# Side-chain substitutions in a minibinder against a viral tail protein

A glutamate lay at the heart of the binding site, an acidic residue on a helix beside a loop rich in proline and arginine. The target was a tail protein from a viral metagenome, and the design was a minibinder of 67 residues. No affinity was measured, so all structures and outcomes described here are predictions.

Target sequence: MSFDKKQITDFTERILKRSGMYSHEALDQMLKTLAQESHFGTYLYQRGGGPAKGPWQVEVGNEKDIWKNYLTGQSELVAAIKEITGVTGPNPDALEGDLRYNLIMARITYRRKRPRLPPVGATIEQAHYWKKHYNTFAGKGTIEEFIANSKKYLGV

Starting binder sequence: MFLSKETLNNMKEVYNAYKKGEKPKKEVLEKVKKMVDFVKGLLEEGELEIDEEDKKMIKELIKMLEQ

The two are predicted to dock like this:
């Protein structure tokens, strides 16, 4: 059982806008990442054990690094995270259990990277962007899987 | 970062049309325009993984499109 496409699209757009991290490119990339990482919300944590949490499969180590090395310079974003989720520091329970927080941390994983996101609809470039900047330590996902899951869950 | 073969071919098509003083196909030009900001960002960060001949063509194409 995966997320309803319309509802999760509306949710993702709303949270990205509330956190100040919205763009058409960000929305498209985040939905395709969701399709790849959890088969569009089919599971909430890494099956077989491991550090990845929530439907966007954010690793607890990545969460810690974001708070320590990125968010310390991002006072407006930190304020938005607190306003939206109540979270003020690394919180693996929220990473798994608060869909808003899981999405925000996933979006920051991309946002802290210098190259801008590929354009909407450029699924091959988006798959390569995901592979280089998102699927780093878990390492086993492939470009072909990303493209196939994007088609399966989003029709693209 | 890798560019799809379709993206690279579309850029070459638009570039070649402009070099001949011709109008590129509107559909192809619009696809290239959508990619320009992303590709420009890759060039600025030194992350575009492409041979030097194509990289030079892309840089010139971006200048043509910004006029």
């Amino acid at each position: 059982m995966s997320f309803d496409k319309k509802q999760i699209t509306d949710f993702t757009e709303r949270i990205l806008k509330r956190s100040g991290m919205y763009s058409h490119e960000a929305l498209d990339q985040m939905l395709k990442t969701l399709a790849q990482e959890s088969h569009f919300g089919t599971y909430l944590y890494q099956r077989g054990g491991g550090p990845a949490k929530g439907p966007w499969q954010v690793e607890v180590g990545n969460e810690k690094d974001i708070w320590k090395n990125y968010l310390t310079g991002q006072s407006e974003l930190v304020a938005a995270i607190k306003e939206i989720t109540g979270v003020t520091g690394p919180n693996p329970d929220a990473l798994e259990g608060d869909l808003r927080y899981n999405l925000i941390m996933a979006r920051i994983t991309y946002r802290r990277k210098r190259p801008r996101l590929p354009p909407v609809g450029a699924t091959i470039e988006q798959a390569h962007y995901w592979k280089k900047h998102y699927n780093t330590f878990a390492g086993k996902g492939t470009i072909e899987e990303f493209i196939a899951n994007s088609k399966k869950y989003l029709g693209v | 970062m890798f560019l799809s073969k379709e993206t690279l071919n579309n850029m070459k098509e638009v570039y070649n049309a402009y070099k001949k003083g011709e109008k590129p196909k509107k559909e192809v030009l619009e696809k290239v325009k959508k990619m320009v900001d992303f590709v420009k960002g890759l060039l600025e960060e030194g992350e575009l993984e492409i041979d030097e001949e194509d990289k030079k063509m892309i840089k010139e194409l971006i200048k043509m499109l910004e006029q």

The target's loop ran from R114 through P119, and the adjoining helix presented I124, the glutamate E125, H128, Y129 and K132. The binder met this helix with its N-terminal residues and lay along the loop with its second helix. Each candidate was made from the best design so far and compared with it.

## T7D

The first candidate carried T7D in the binder's first helix, where threonine formed a hydrogen bond with target E125. With aspartate there, predicted affinity fell sharply, and the starting design was retained. The complex could not be modelled reliably. A carboxylate in place of the hydroxyl would remove a hydrogen-bond donor and probably repel E125.

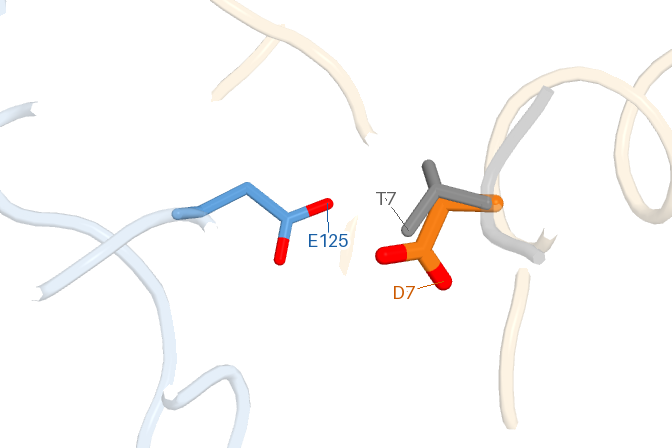
T7D near target E125, with the old side chain in gray, the new one in orange and target residues in blue. Throughout, dashed lines are the polar contacts of just the one model drawn; some don't hold up in repeat predictions, and the text doesn't count them.

## T7S and K34S

The next candidate paired T7S, again facing target E125, with K34S in the second helix, where lysine only grazed target P119. The binder was expected to bind more tightly, and both substitutions were carried forward. S7 kept the hydrogen bond and S34 remained at the margin of P119, while binder E47 lost contact with target P115. Serine preserved the hydroxyl that aspartate lacked, but the contacts did not explain the gain, and neither substitution could be credited alone.

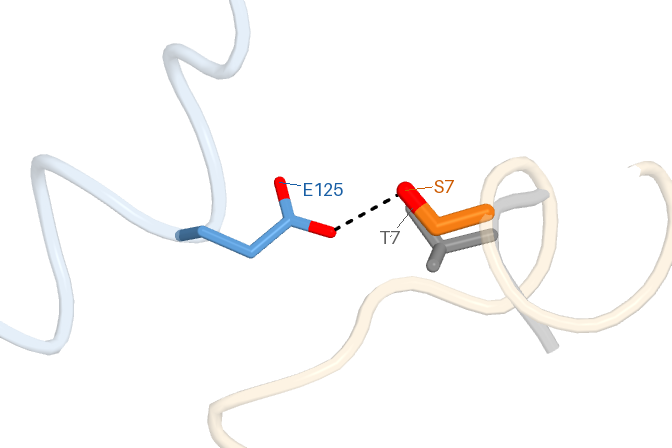
T7S beside target E125.

## F38Y

F38Y added a hydroxyl to the second-helix ring that rested against target L117, P118, P119, E125 and Y129. Versus the best design so far, this variant was probably the stronger binder, and it was adopted. Tyrosine kept the same neighbours, although binder D37 lost a salt bridge to target R116. A polar tip may have suited this partly polar surface, but no new hydrogen bond appeared to support that idea.

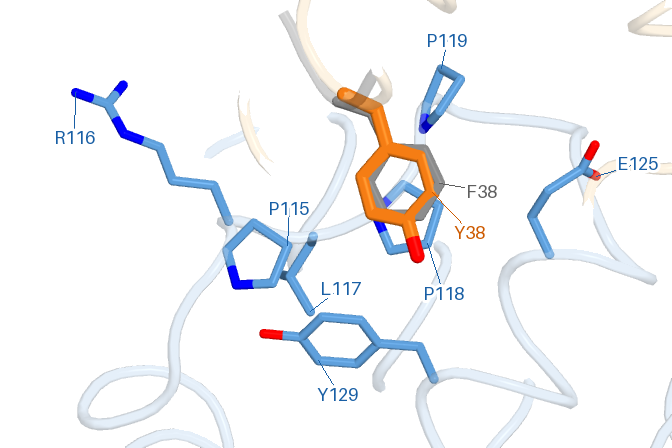
F38Y among target residues P115 to P119, E125 and Y129.

## V14A

V14A shortened a first-helix residue that had no persistent contact with the target. Predicted affinity decreased, and valine stayed. Alanine likewise lay away from the interface, yet binder Y38 lost contact with target Y129. The effect was presumably indirect, perhaps through looser packing within the binder.

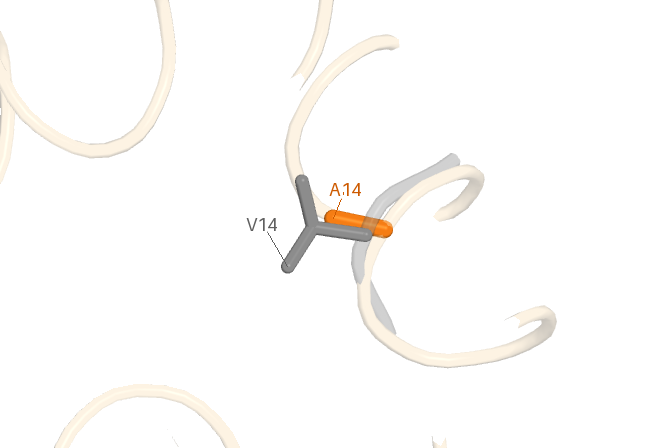
V14A, with no target residue close enough to be drawn.

## Y38F and E45Q

Y38F restored phenylalanine against the target's loop and helix, while E45Q neutralized a second-helix glutamate touching target R114 and P115. According to the model, the pair greatly lowered affinity, and it was discarded. Q45 kept its neighbours and binder D37 regained its salt bridge to target R116, but F38 lacked the contact with Y129, and binder M1 left K132. Losing the hydroxyl and losing a negative charge near R114 could both have contributed.

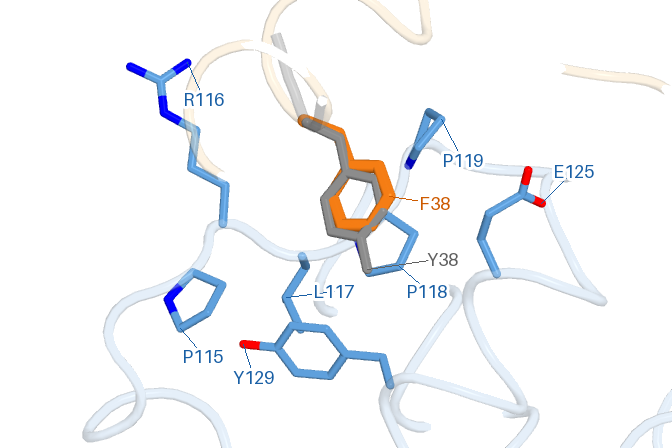
Y38F with target residues P115 to P119, E125 and Y129.

## S4H

S4H altered the binder's N-terminal loop, where serine touched target I124 and hydrogen-bonded to E125 through both backbone and side chain. With histidine there, computed affinity dropped steeply, so serine was kept. H4 retained the I124 contact and the backbone bond but not the side-chain bond. Binder F2 reached E125 and D37 paired with R116, while Y38 lost Y129. The imidazole was probably too bulky to sit where the small hydroxyl had met the carboxylate.

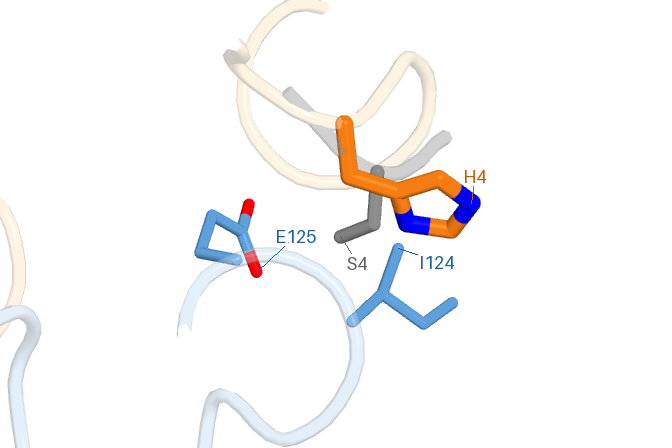
S4H next to target I124 and E125.

## M1L and E45K

M1L replaced the terminal methionine lying against target H128, Y129 and K132, and E45K reversed the charge beside target R114 and P115. The binder was expected to bind far less tightly, and neither substitution was kept. No dependable binding arrangement emerged. Lysine may have been repelled by R114, and leucine may have fitted the helix poorly, but this candidate could not separate the two.

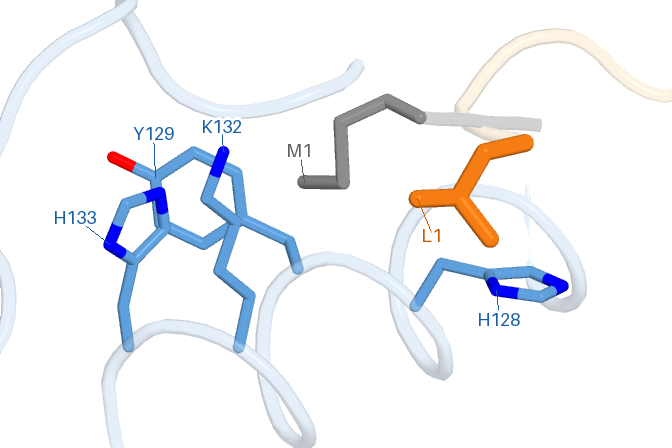
M1L beside target H128, Y129, K132 and H133.

## L3E and S34Q

L3E changed an N-terminal loop residue that brushed target E125, and S34Q enlarged one that now rested against target P119. This variant was probably a much weaker binder than the best design so far, and it was set aside. Its position on the target was uncertain. As with T7D, an acid near E125 was a plausible cause, although the glutamine could not be excluded.

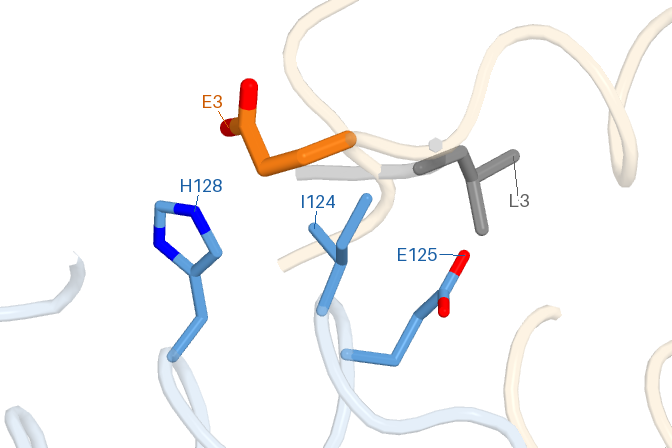
L3E near target I124, E125 and H128.

## E45A

E45A, made alone, trimmed the glutamate that lay against target R114 and P115. Predicted affinity decreased substantially, and glutamate was retained. Alanine made no lasting target contact, while binder M1 lost H128 and Y38 lost Y129. A long acidic side chain apparently helped to seat the second helix at the basic end of the target's loop.

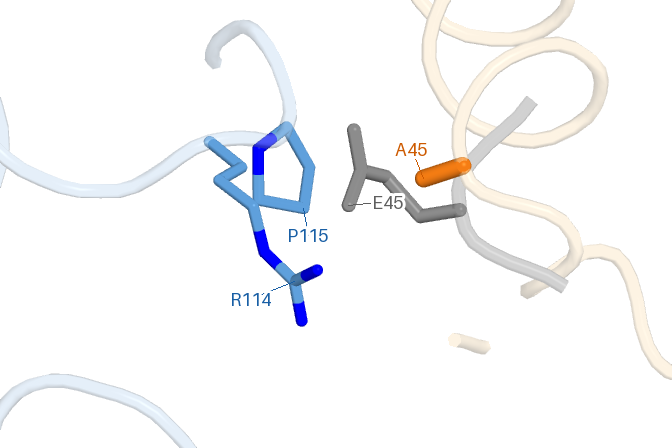
E45A opposite target R114 and P115.

## F2P

F2P replaced an N-terminal phenylalanine that touched target I124 and H128. In the model it boosted affinity greatly, and this candidate became the best design so far. Proline kept only the H128 contact, while farther along the interface binder E45 gained a salt bridge to target R114. Because proline restricts backbone rotation, it may have held the terminal loop in a shape suited to the target's helix, outweighing the smaller contact surface.

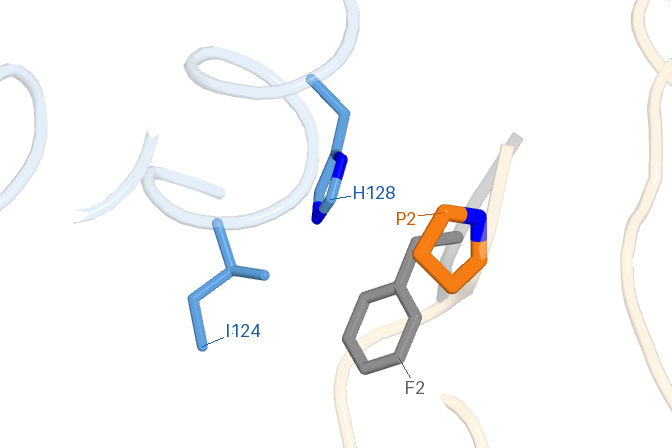
F2P beside target I124 and H128.

## S34L

S34L put a larger, nonpolar side chain where serine met target P119. Predicted affinity held roughly steady, and serine remained. Leucine only skimmed the proline, suggesting that this peripheral position offered little surface for it to bury.

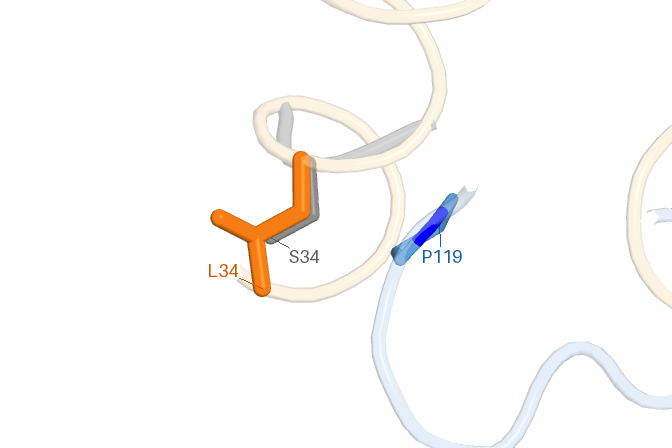
S34L next to target P119.

## Y38L

Y38L removed the aromatic ring, which by now touched target P115 as well as L117, P118, P119, E125 and Y129. With leucine, the binder was expected to bind much less tightly, so tyrosine stayed. The model could not place the variant with confidence. Aromatic faces pack well against proline rings, and a smaller, branched side chain probably could not span this broad surface.

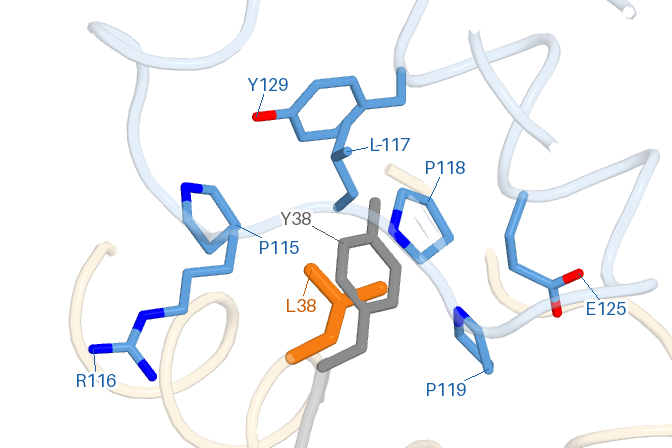
Y38L, with the variant laid onto the earlier design's pose, among target P115 to P119, E125 and Y129.

## E45A and E47P

E45A and E47P removed the binder glutamates that formed salt bridges with target R114 and K132, respectively, the latter from the loop after the second helix. The variant was probably a far weaker binder, and it was rejected. Neither new residue held on to the target. Binder M1 also lost its packing with H128, Y129 and K132, gaining only a backbone hydrogen bond to H128. Lost charge pairing was a likely cause, but E45A had already been costly alone, leaving the share of E47P unknown.

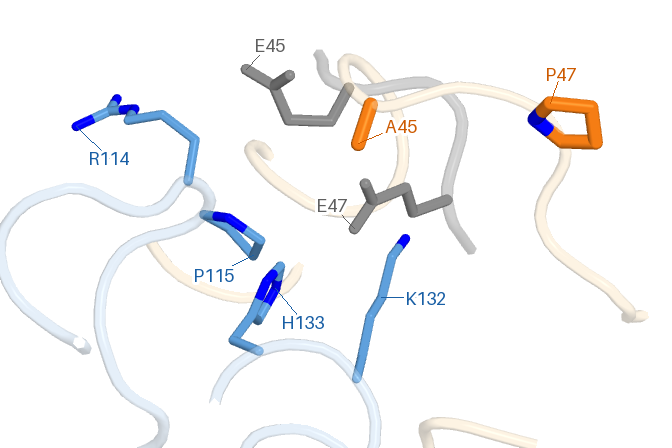
E45A and E47P with target R114, P115, K132 and H133.

## M35R and E45P

M35R replaced a second-helix methionine resting against target P119 and E125, and E45P replaced the partner of target R114. Computed affinity decreased sharply, and the pair was dropped. No credible complex was obtained. Arginine might in principle have paired with E125, but it could also have disturbed nonpolar packing, while proline removed an acid and may have distorted the helix.

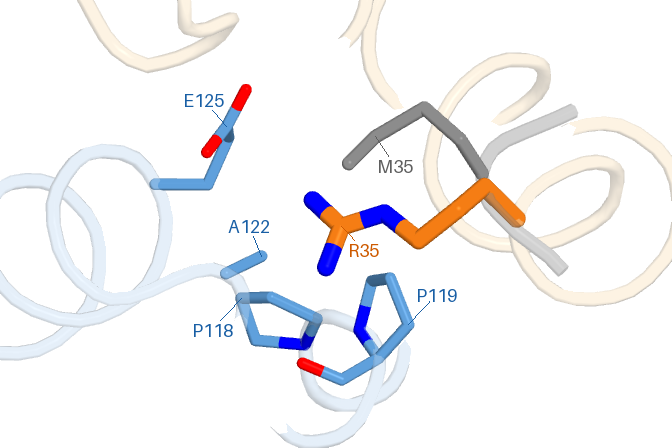
M35R, with the variant laid onto the earlier design's pose, near target P118, P119, A122 and E125.

## G41A

G41A added a methyl group in the second helix, where glycine lay just within reach of target P115. The model indicated lower affinity, and glycine was kept. A41, D37 and Y38 all gained contact with target R116, D37 through a salt bridge, but Y38 lost P115. Alanine usually stabilizes a helix, yet here its methyl may have prevented a close approach to the target's loop.

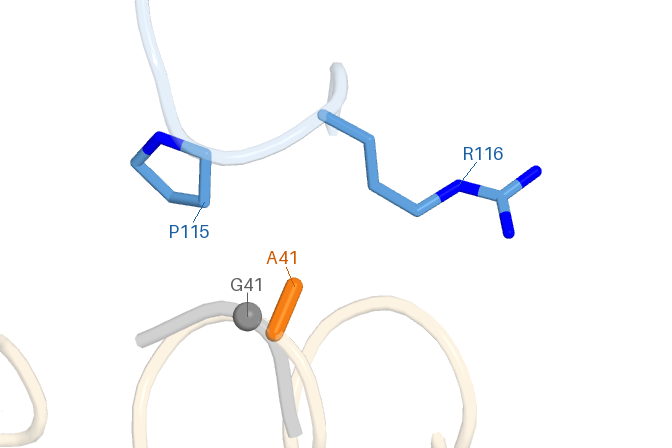
G41A facing target P115 and R116.

## M35Q

M35Q substituted a polar side chain of similar length for the methionine against target P119 and E125. Predicted affinity fell a long way, and methionine stayed. Glutamine still touched P119 but no longer E125. The position seemed to need nonpolar packing, since burying an amide without a hydrogen-bond partner is costly.

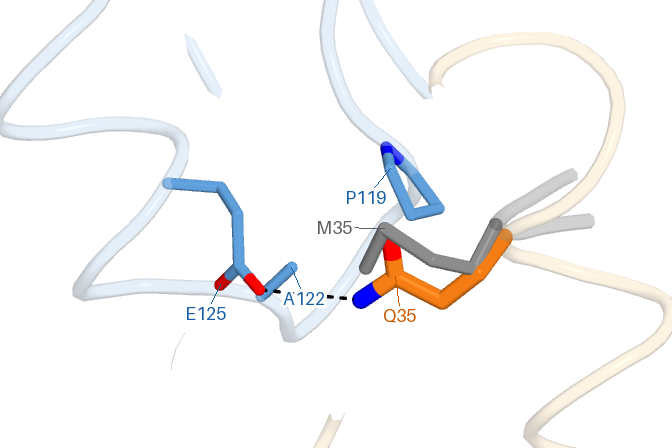
M35Q with target P119, A122 and E125.

## L42E

L42E introduced an acid where a second-helix leucine covered target P115. The binder was expected to bind far less tightly, so leucine was retained. E42 formed a salt bridge with target R114, but binder E45 lost its own, and neither E42 nor Y38 touched P115. The substitution apparently just gave R114 a different partner while sacrificing nonpolar cover for the proline.

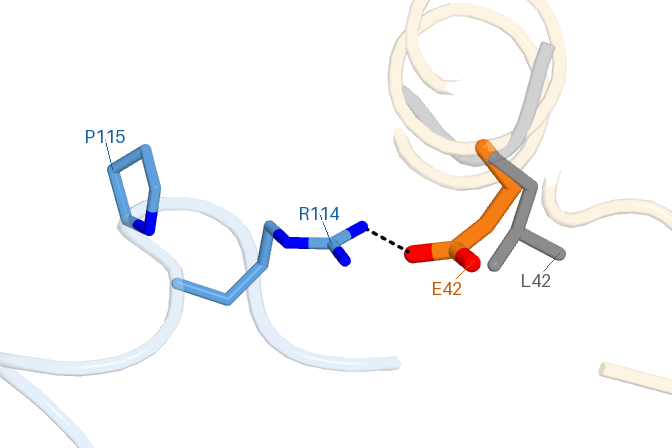
L42E beside target R114 and P115.

## M1L

M1L, this time alone, replaced the methionine spanning target H128, Y129 and K132. This variant was probably a much weaker binder, and it was not adopted. Leucine made only a backbone hydrogen bond to H128. Binder P2 lost H128 and Y38 lost P115 and L117, although D37 paired with R116. Methionine's long, unbranched side chain likely followed the target's helix in a way that leucine could not.

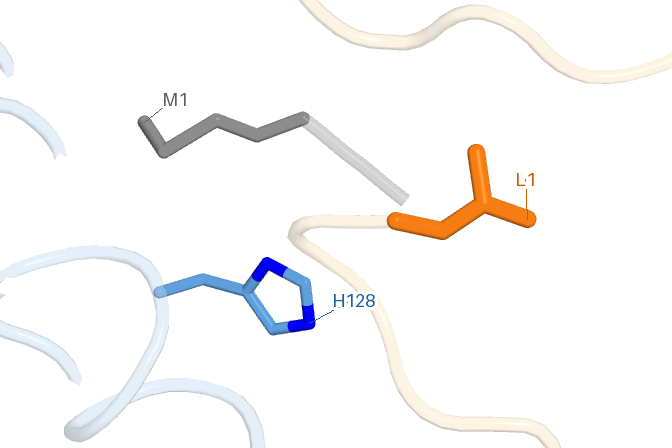
M1L near target H128, with the old binder laid onto the new pose.

## M1I and S4E

M1I put a branched residue at the same contact with target H128, Y129 and K132, while S4E replaced the serine that touched target I124 and hydrogen-bonded to E125. Predicted affinity decreased greatly, and neither was kept. I1 retained Y129 and K132 but lost H128. E4 still touched I124, but its hydrogen bonds gave way to a like charge close to E125. Binder E47 traded its K132 salt bridge for contact with P115 and a hydrogen bond to H133, and Y38 lost P115. Repulsion and poorer terminal packing may both have contributed.

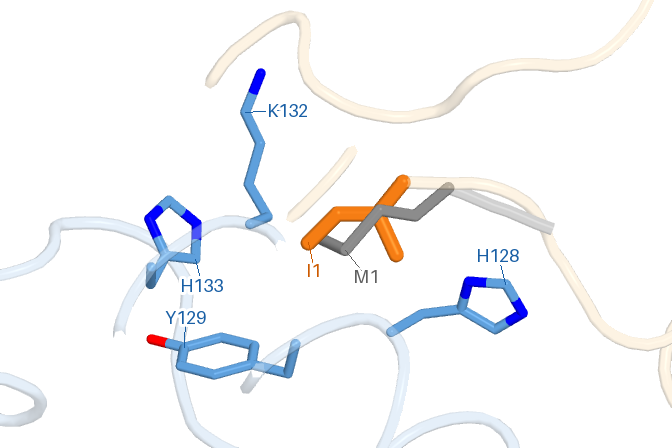
M1I with target H128, Y129, K132 and H133.

## The resulting design

The best design overall carried F2P, T7S, K34S and F38Y. Its interface was modelled with confidence, and it was predicted to bind far more strongly than the starting design.

Final binder sequence: MPLSKESLNNMKEVYNAYKKGEKPKKEVLEKVKSMVDYVKGLLEEGELEIDEEDKKMIKELIKMLEQ

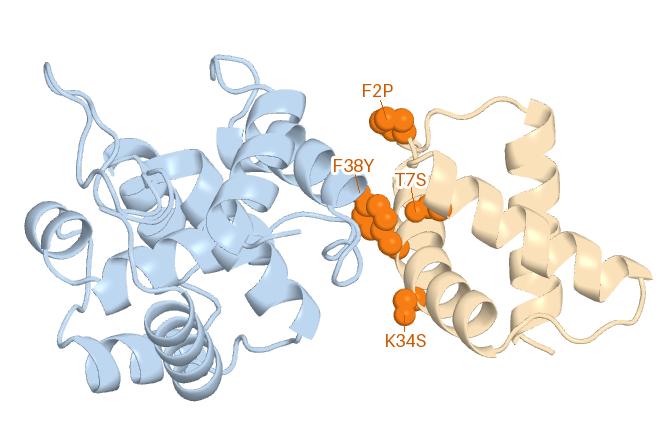
The whole final complex, with the target in pale blue, the binder in pale orange and the side chains that differ from the start as orange spheres.

## What the target wanted from a binder

Around target E125, the predictions favored small hydroxyl side chains at binder positions 4 and 7. Histidine at 4 fared poorly, as did every candidate with an acid at 3, 4 or 7. Along H128, Y129 and K132, they favored flexible methionine over branched residues at position 1, followed by proline at 2.

Against the target's proline-rich loop, the predictions favored an aromatic ring at binder position 38, preferably tyrosine, flanked by nonpolar M35 and L42, with glycine leaving room at 41. Position 34 accepted serine or leucine, whereas V14 was better left in place despite lying outside the interface.

Acids were favored opposite the target's basic residues. Every candidate that replaced binder E45, the partner of R114, did much worse, while the evidence for E47 opposite K132 was less direct. New salt bridges to R114 or R116 did not rescue any candidate, and the predictions argued against gaining them at the expense of close packing or the hydrogen bonds to E125.